# Reading an antibody interface on a Nitrososphaera monooxygenase

The target is a protein from the archaeon Nitrososphaera, annotated as an antibiotic biosynthesis monooxygenase. Its binding site centres on a loop around D50 and a largely helical stretch from E73 to T84, with L13, F19 and I53 nearby.

The binder is an antibody Fv. None of these designs has been made or assayed, so every structure and outcome is computed.

Target sequence: MALADQLVEKRALLEGMVFVAIADIELKKGKEEEFKKWFLQSNRVLARQDGFIARKLLKSPNGSQHRIMVIMESKEAFAKMHTTSEHAKLHTEALAFMARPPKISAYDSVS

Starting binder: VH: EVKLEESGGGLVQPGGSMKLSCVASGFNFEKYTMNWVRQSPEKGLDWVAEIWSKVFNYVTHYAESVKGRFTISRDDSKNSVYLQMNNLRPEDTGIYYCTPEGTEPSYWGQGTLVTVSA VL: DVVMTQTPLSLPVSLGDQASISCRSSQSLLFRNGNNDLHWFLQKPGQSPKLLIYKASNRASGVPERFSGSGSGTDFTLKISRVEAEDLGVYFCSQGKRSPQTFGGGTKLEIK

Predicted complex (target, then binder):
């Protein structure tokens, strides 16, 4: 498949309606760089799931607030991802970096 | 073995109230979004309400036809999901099923019949 | 909401016939990984719906090989190669790609 065809297919999928989850997280002191490395590796595992589009680690430009943004093709795909043994293992590993459990909110795209 | 047992249905007059219950077993109930889906001869199967897991703060959503009248809730310690139905209408008549979202295979109980009739 | 349209509404058959049921969705059910979030159920008289086919083409455990699913995107087909008496009932398609989950209106498979 030519590169241009791959880009057109990817853009077409992203132009559809999406489901977005945002997790507010608080990392333990001194764990940011180790968590970032872990996070990048964890994305490779989760990228195999039906409906996965993207998962990003965000940081406030002027502070220490971190958020995880997950973009999925549908709410059902997001729900199913959270029932897998792979996700359960990653969730347990992620909590070891956090000062408290994450707070999660979810959104359907409106445009 | 996954089991889902709905209960609490029966005959009720229009404008009345009723509370349905569903007890689940055989899977990790607390990880799953739970749904109510109903079936009637006139409308077939239609989704009624959902409640997300504790990780997602038990967020709820409702079909437009029941919004403001029905309330979904859950008790993870009892592996149970509930549907409080108020101001019932004849079009709410049907067999009500609870179902977990995201399981493979999909699981359905036997349902509980709600009849709204004068 | 994603509208699911089944045809025919009624499908009279003789035992041993092949049966074919169509399901169309108003939006694509295809994920970028190639999977379709389209499922088929059979509801036998007096029973609750039971899963037959998941993700368009995969038979659920215990489902005979005479059942097959095909299609992608918005057009899907369930086929029964040789109808048996235990296959009679109402067949539903459903989608779970977009909230809320929605269902086809059903196809009643019945004896001529």
């Amino acid at each position: 498949m030519a590169l241009a065809d791959q880009l057109v297919e990817k853009r077409a999928l992203l132009e559809g309606m999406v489901f977005v989850a945002i997790a507010d997280i608080e990392l333990k002191k001194g764990k940011e760089e180790e968590f970032k490395k872990w996070f990048l590796q964890s994305n490779r595992v989760l990228a195999r799931q039906d409906g996965f589009i993207a998962r990003k680690l965000l940081k406030s430009p002027n502070g220490s607030q971190h958020r995880i943004m997950v973009i999925m093709e549908s709410k059902e795909a997001f729900a199913k991802m959270h029932t897998t043994s792979e996700h359960a293992k990653l969730h347990t590993e992620a909590l070891a970096f956090m000062a408290r459990p994450p707070k999660i909110s979810a959104y359907d795209s409106v445009s | 073995e996954v089991k889902l047992e709905e209960s609490g249905g029966g005959l009720v007059q229009p404008g009345g109230s009723m509370k349905l219950s569903c007890v689940a077993s055989g899977f990790n109930f607390e990880k799953y979004t739970m749904n109510w889906v109903r079936q009637s001869p006139e409308k077939g199967l239609d989704w009624v309400a959902e409640i997300w897991s504790k990780v997602f703060n038990y967020v709820t959503h409702y079909a437009e036809s029941v919004k403001g009248r029905f309330t979904i809730s859950r008790d993870d310690s009892k592996n149970s999901v509930y549907l409080q139905m108020n101001n019932l209408r004849p079009e709410d008549t049907g067999i009500y099923y609870c179902t977990p979202e995201g399981t493979e295979p999909s699981y359905w109980g036997q349902g509980t019949l709600v009849t709204v009739s004068a | 909401d994603v509208v699911m349209t089944q045809t025919p509404l009624s499908l009279p058959v003789s035992l041993g016939d092949q049966a074919s049921i169509s399901c169309r969705s108003s939006q694509s059910l295809l994920f970028r990984n190639g999977n379709n979030d389209l499922h088929w159920f059979l509801q036998k008289p007096g029973q609750s719906p039971k899963l037959l086919i998941y993700k368009a083409s995969n038979r659920a455990s215990g489902v005979p090989e005479r059942f097959s699913g095909s299609g992608s995107g918005t057009d899907f087909t369930l086929k029964i190669s040789r109808v048996e008496a235990e296959d009679l009932g109402v067949y539903f398609c459903s989608q779970g790609k977009r909230s809320p989950q929605t269902f086809g209106g059903g196809t009643k498979l019945e004896i001529k």

H: and L: mark the binder's heavy and light chains, each numbered sequentially, and unprefixed residues belong to the target. Each design is built on and compared with the working design, the best so far.

1. True or false: H:N57Y + L:R32F binds less tightly than the starting design. False; predicted binding is roughly equal, and the start remains the working design. In CDR-L1, phenylalanine gives up the arginine's hydrogen bond to the F52 backbone but adds packing against I53 and E73, plausibly an even trade. The L13 contact and backbone bond to E73 survive, while H:57 only grazes the target with either side chain.

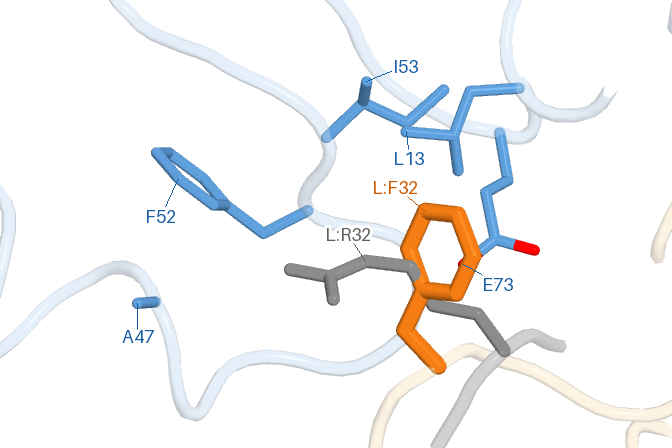
L:R32F beside L13, I53 and E73, with the old side chain in gray, the new one in orange and target residues in blue. Throughout, dashed lines are the polar contacts of just the one model drawn; some don't hold up in repeat predictions, and the text doesn't count them.

2. Does L:N33F + L:N35G compromise binding? Yes, the prediction is that it does, and both asparagines stay. Each hydrogen-bonds to D50 and rests against it. Neither phenylalanine nor glycine has a side chain that can donate to a carboxylate, a likely cost, although the variant has no reliable pose to confirm it.

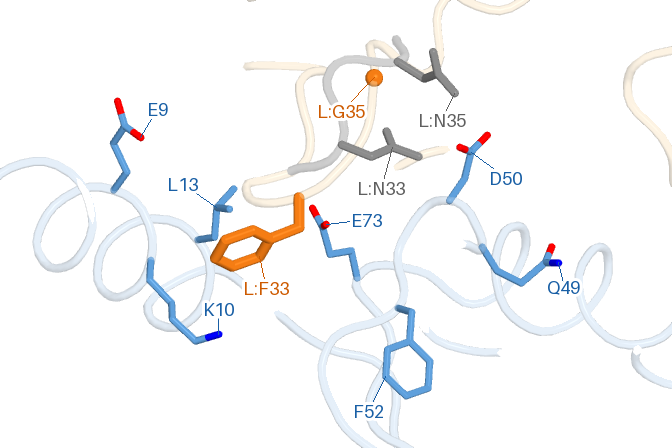
L:N33F + L:N35G near Q49, D50 and F52, laid onto the earlier design's pose.

3. Is H:V55Y + L:F31R + L:G96S + L:R98T a stronger binder? No, it is predicted to be weaker and is dropped. The swaps remove the L:F31 ring from D50, G51, E73 and A77, along with the arginine that bonds to the backbone of M17 and E73. H:V55 and L:G96 make only glancing contacts beforehand. With four changes and an uncertain pose, no single swap can be blamed.

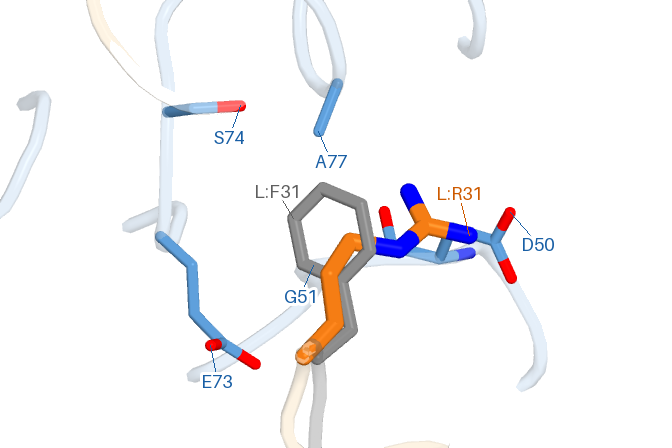
L:F31R near D50, G51, E73 and A77, laid onto the earlier design's pose.

4. Is binding lower or higher after H:Y32Q + H:W52Y + L:N35Y? Lower, as modelled, so the start still stands. H:Y32 lies against T83, H:W52 covers F19, K75 and A106, and L:N35 bonds to D50. Shrinking two aromatic contacts while enlarging a small polar one may spoil the fit, but the new contacts cannot be placed with confidence.

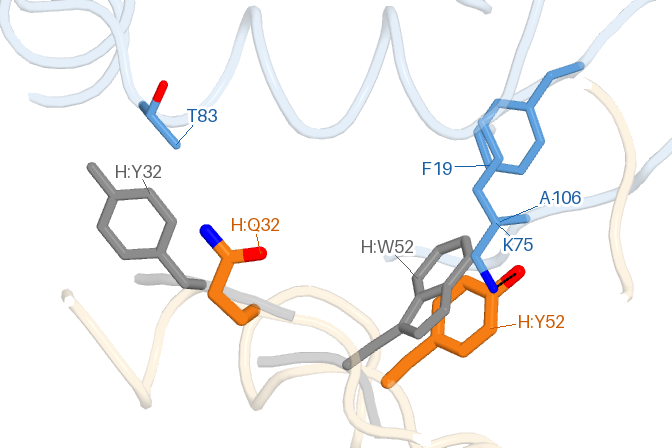
H:W52Y and H:Y32Q with F19, K75, T83 and A106.

5. Is H:F56L + H:E101L likely to harm binding? No, it is predicted to help, and it becomes the working design. In CDR-H2, leucine keeps F78 and H82 and trades I104 for A79. In CDR-H3, H:E101 pairs with K75 but also sits near the like-charged E76, whereas its replacement makes no lasting contact. K75 also loses its salt bridge to H:E50 and gains a hydrogen bond from H:H61. Relief of repulsion may outweigh the lost bridges, though neither swap is tested alone.

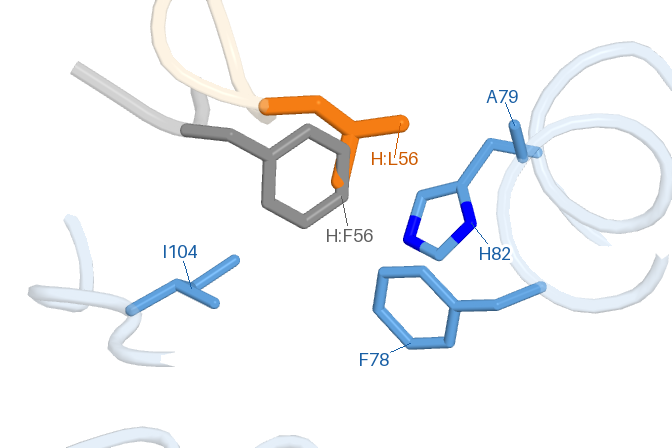
H:F56L with F78, A79, H82 and I104.

6. True or false: H:Y32F + H:T33V + H:G102T binds less tightly than the working design. False; predicted binding is tighter, and all three carry forward. H:F32 holds T83 without the hydroxyl, H:V33 still brushes A79, and H:T102 just reaches K80. The benefit may be indirect, since H:L101 now settles against E76 and K80 and H:V55 against I104, even as H:L56 slips off A79 and H82.

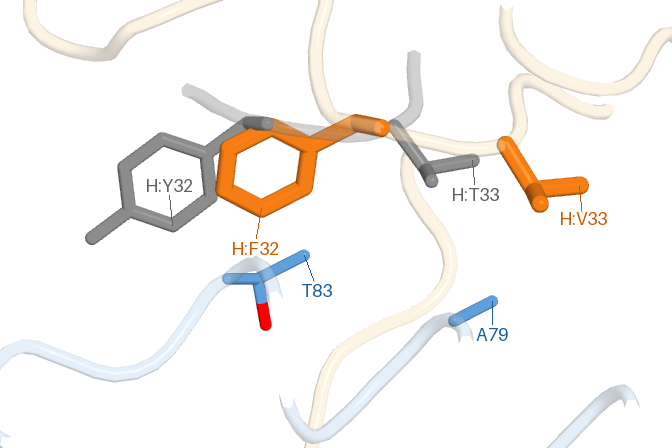
H:Y32F and H:T33V beside A79 and T83.

7. Does H:P105G compromise binding? No, it is a predicted improvement and joins the working design. Neither residue has a stable contact with the target, so contacts do not explain the gain. Proline restricts the backbone and glycine frees it, which may let CDR-H3 take a more suitable shape.

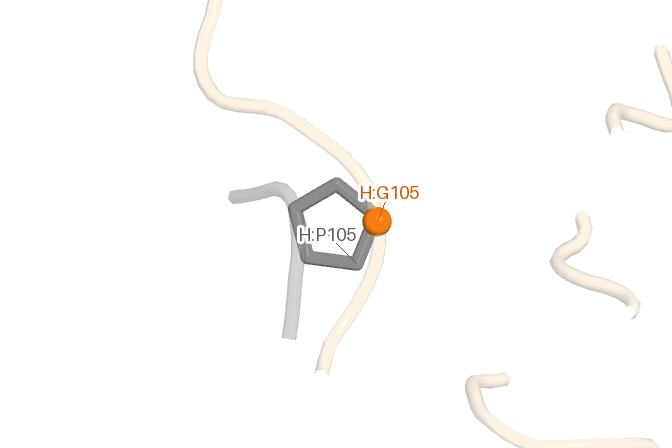
H:P105G, with no target residue close enough to draw.

8. Is H:K31S a stronger binder? No, the two are computed to be about equivalent, and the lysine stays. It skims A79, H82 and T83, while serine sits against T83 alone, and L:S99 picks up a hydrogen bond to E76. This CDR-H1 position does not appear to need length or charge.

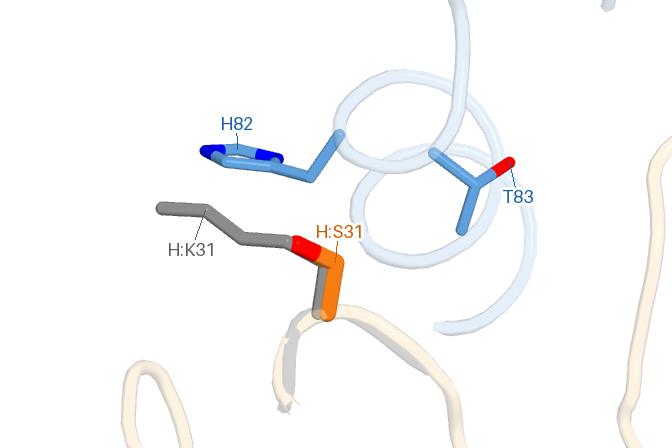
H:K31S beside H82 and T83.

9. Is binding lower or higher after H:F32I + L:N33Q? It is predicted to be lower, and neither swap is kept. Isoleucine still packs against T83. The longer glutamine bonds to the backbone of A47, Q49, G51 and F52, but loses the asparagine's hydrogen bonds to D50 and the R48 backbone. The D50 bond may be worth more than those additions, or the missing heavy-chain ring may be the cost.

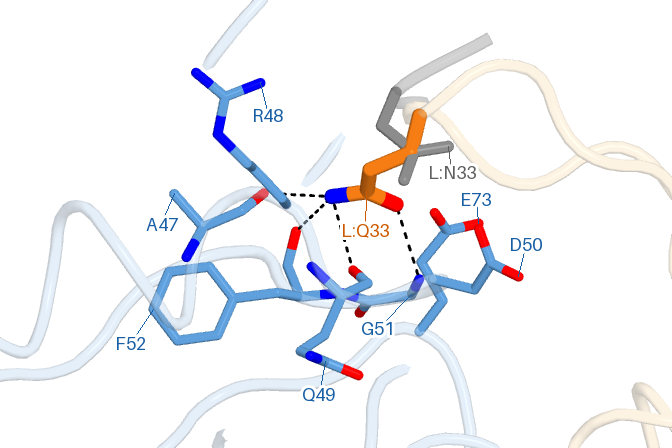
L:N33Q beside the target stretch from A47 to F52, with E73 also drawn.

10. Is L:F31S likely to be harmful? Yes, the model expects weaker binding, so the phenylalanine stays. Its ring lies against D50 and G51, whereas serine hardly reaches them or E73. This lone swap suggests that even a polar patch benefits from a broad covering side chain, especially where a glycine leaves the backbone exposed.

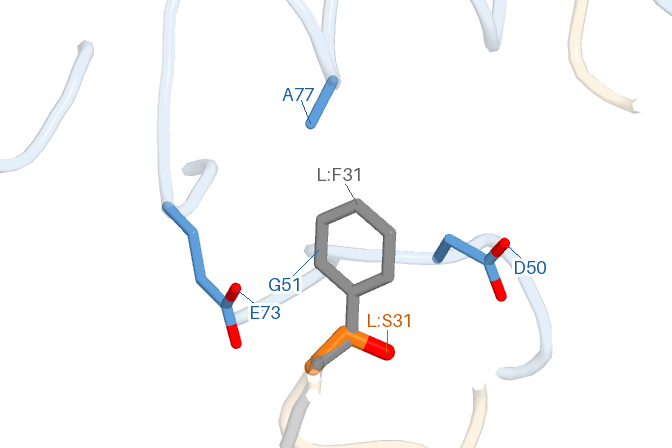
L:F31S with D50, G51, E73 and A77.

11. True or false: H:T103V + L:F31R + L:K97L binds less tightly. True, by a large predicted margin, and it is set aside. Arginine replaces the ring's packing on D50 and G51 with salt bridges to D50 and E73. H:V103 keeps K80 and adds E76, while L:97 remains peripheral. However, the pose shifts, pulling H:W52 off A79 and H:L101 off K80. The new charge pairs apparently fail to make up for the disturbed packing.

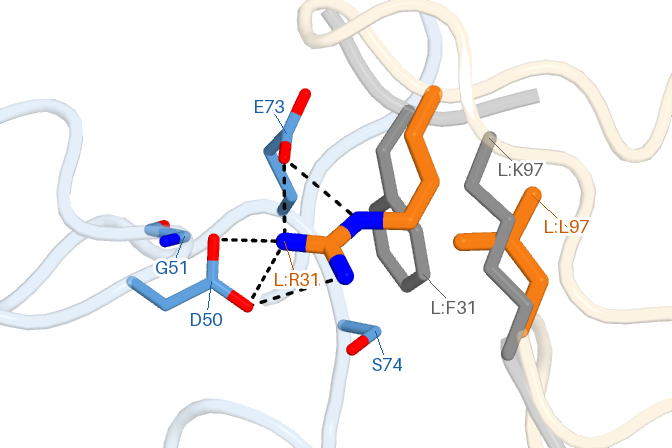
L:F31R and L:K97L near D50, G51, E73 and S74, with the old binder laid onto the new pose.

12. Does H:L56P + L:S99T compromise binding? No, it roughly matches the working design in the prediction and is not adopted. Proline loses the leucine's contact with F78. In CDR-L3, threonine keeps the serine's packing and backbone bond to E76 and adds another hydrogen bond there. The effects may cancel, or both may be small.

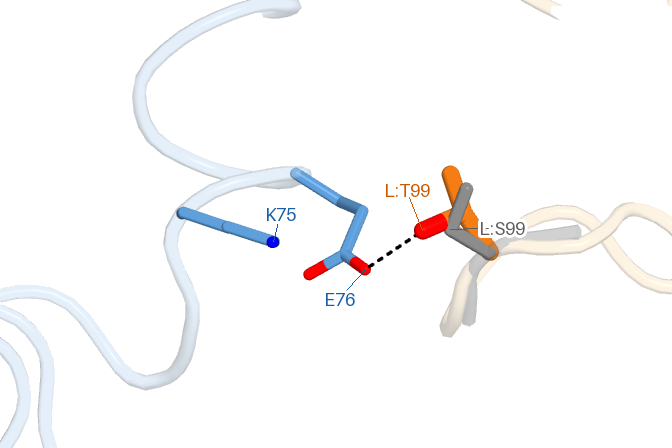
L:S99T beside K75 and E76.

13. Is H:T102Y + L:N33R + L:N35K a stronger binder? No, it is predicted to be far weaker and is discarded. Positive charges look like natural partners for D50, yet neither long side chain holds any contact, and both asparagine bonds to D50 vanish. H:Y102 grazes E76 instead of K80, and H:L101 and H:T103 also lose K80. Loosening two regions at once probably outweighs a new salt bridge from L:R32 to E73.

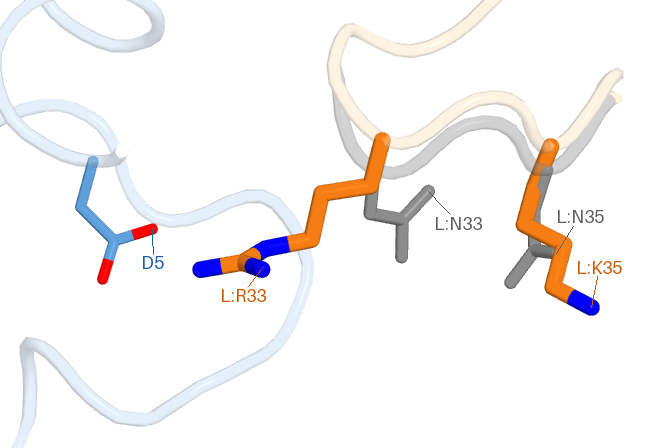
L:N33R and L:N35K with the target's D5, the old binder laid onto the new pose.

14. Is binding lower or higher after H:L56Y + H:T102V + H:T103H + L:D37N? Much lower in the prediction, leaving the working design unchanged. H:Y56 still meets F78, H:H103 still packs against K80, and H:V102 gains a backbone bond to K80. The clearest loss is the salt bridge from L:D37 to K80, which neutral asparagine cannot make. That is a plausible cause, though three other swaps share the result.

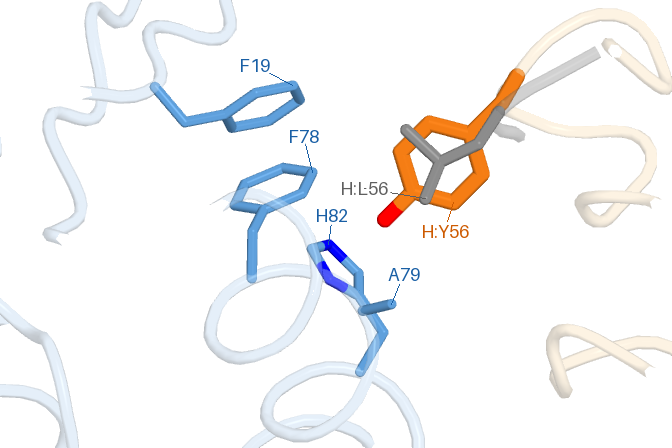
H:L56Y with F19, F78, A79 and H82.

15. Is H:E30D + H:L56F + L:G96S + L:R98K likely to be harmful? No, the prediction favors it, and it becomes the working design. The restored phenylalanine spans F19, F78 and A79, where leucine reaches only F78. L:S96 keeps the backbone bond to K80, L:K98 loses the arginine's bond to the E73 backbone, and H:30 stays out of contact. Broader hydrophobic packing is an attractive explanation, but it is not isolated, and the earlier move away from phenylalanine was also part of a gain.

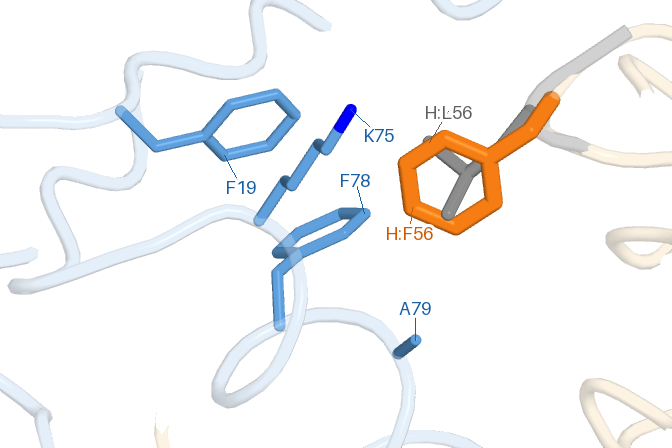
H:L56F with F19, K75, F78 and A79.

That last design is the best overall, with a confidently modelled interface and far better predicted binding than the start. It carries H:E30D + H:Y32F + H:T33V + H:E101L + H:G102T + H:P105G + L:G96S + L:R98K.

Final binder: VH: EVKLEESGGGLVQPGGSMKLSCVASGFNFDKFVMNWVRQSPEKGLDWVAEIWSKVFNYVTHYAESVKGRFTISRDDSKNSVYLQMNNLRPEDTGIYYCTPLTTEGSYWGQGTLVTVSA VL: DVVMTQTPLSLPVSLGDQASISCRSSQSLLFRNGNNDLHWFLQKPGQSPKLLIYKASNRASGVPERFSGSGSGTDFTLKISRVEAEDLGVYFCSQSKKSPQTFGGGTKLEIK

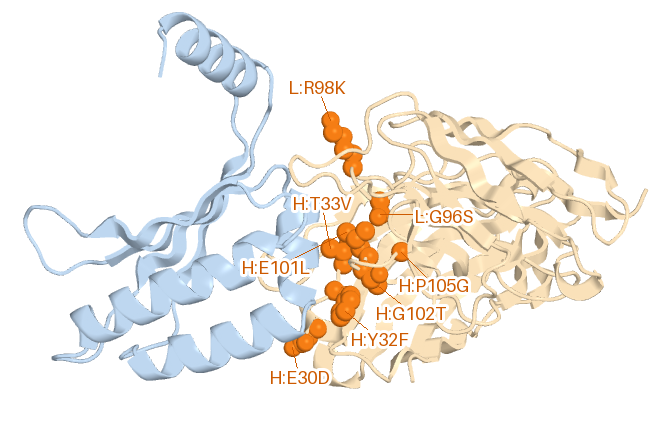
The final complex, with the target in pale blue, the binder in pale orange and side chains that differ from the start as orange spheres.

So what does this target want? Around D50, the predictions favor a ring at L:F31, short hydrogen-bond donors at L:N33 and L:N35, and a salt bridge from L:K55. Along the helix, they favor an acid at L:D37 to pair with K80, uncharged H:L101 and H:T103 packed against that lysine, and a small hydroxyl residue at L:99 beside E76. Aromatics cover the rest: H:W52 on K75, E76 and A79, H:F32 on T83, and H:F56 on F19, F78 and A79, although that last position tolerates alternatives. Away from the contacts, glycine is favored over proline at H:105.

The predictions argue against shrinking L:F31, replacing the asparagines, neutralizing L:D37 or crowding D50 with more long positive side chains. Only the first of these warnings rests on a lone swap, and the others are inferred from combinations.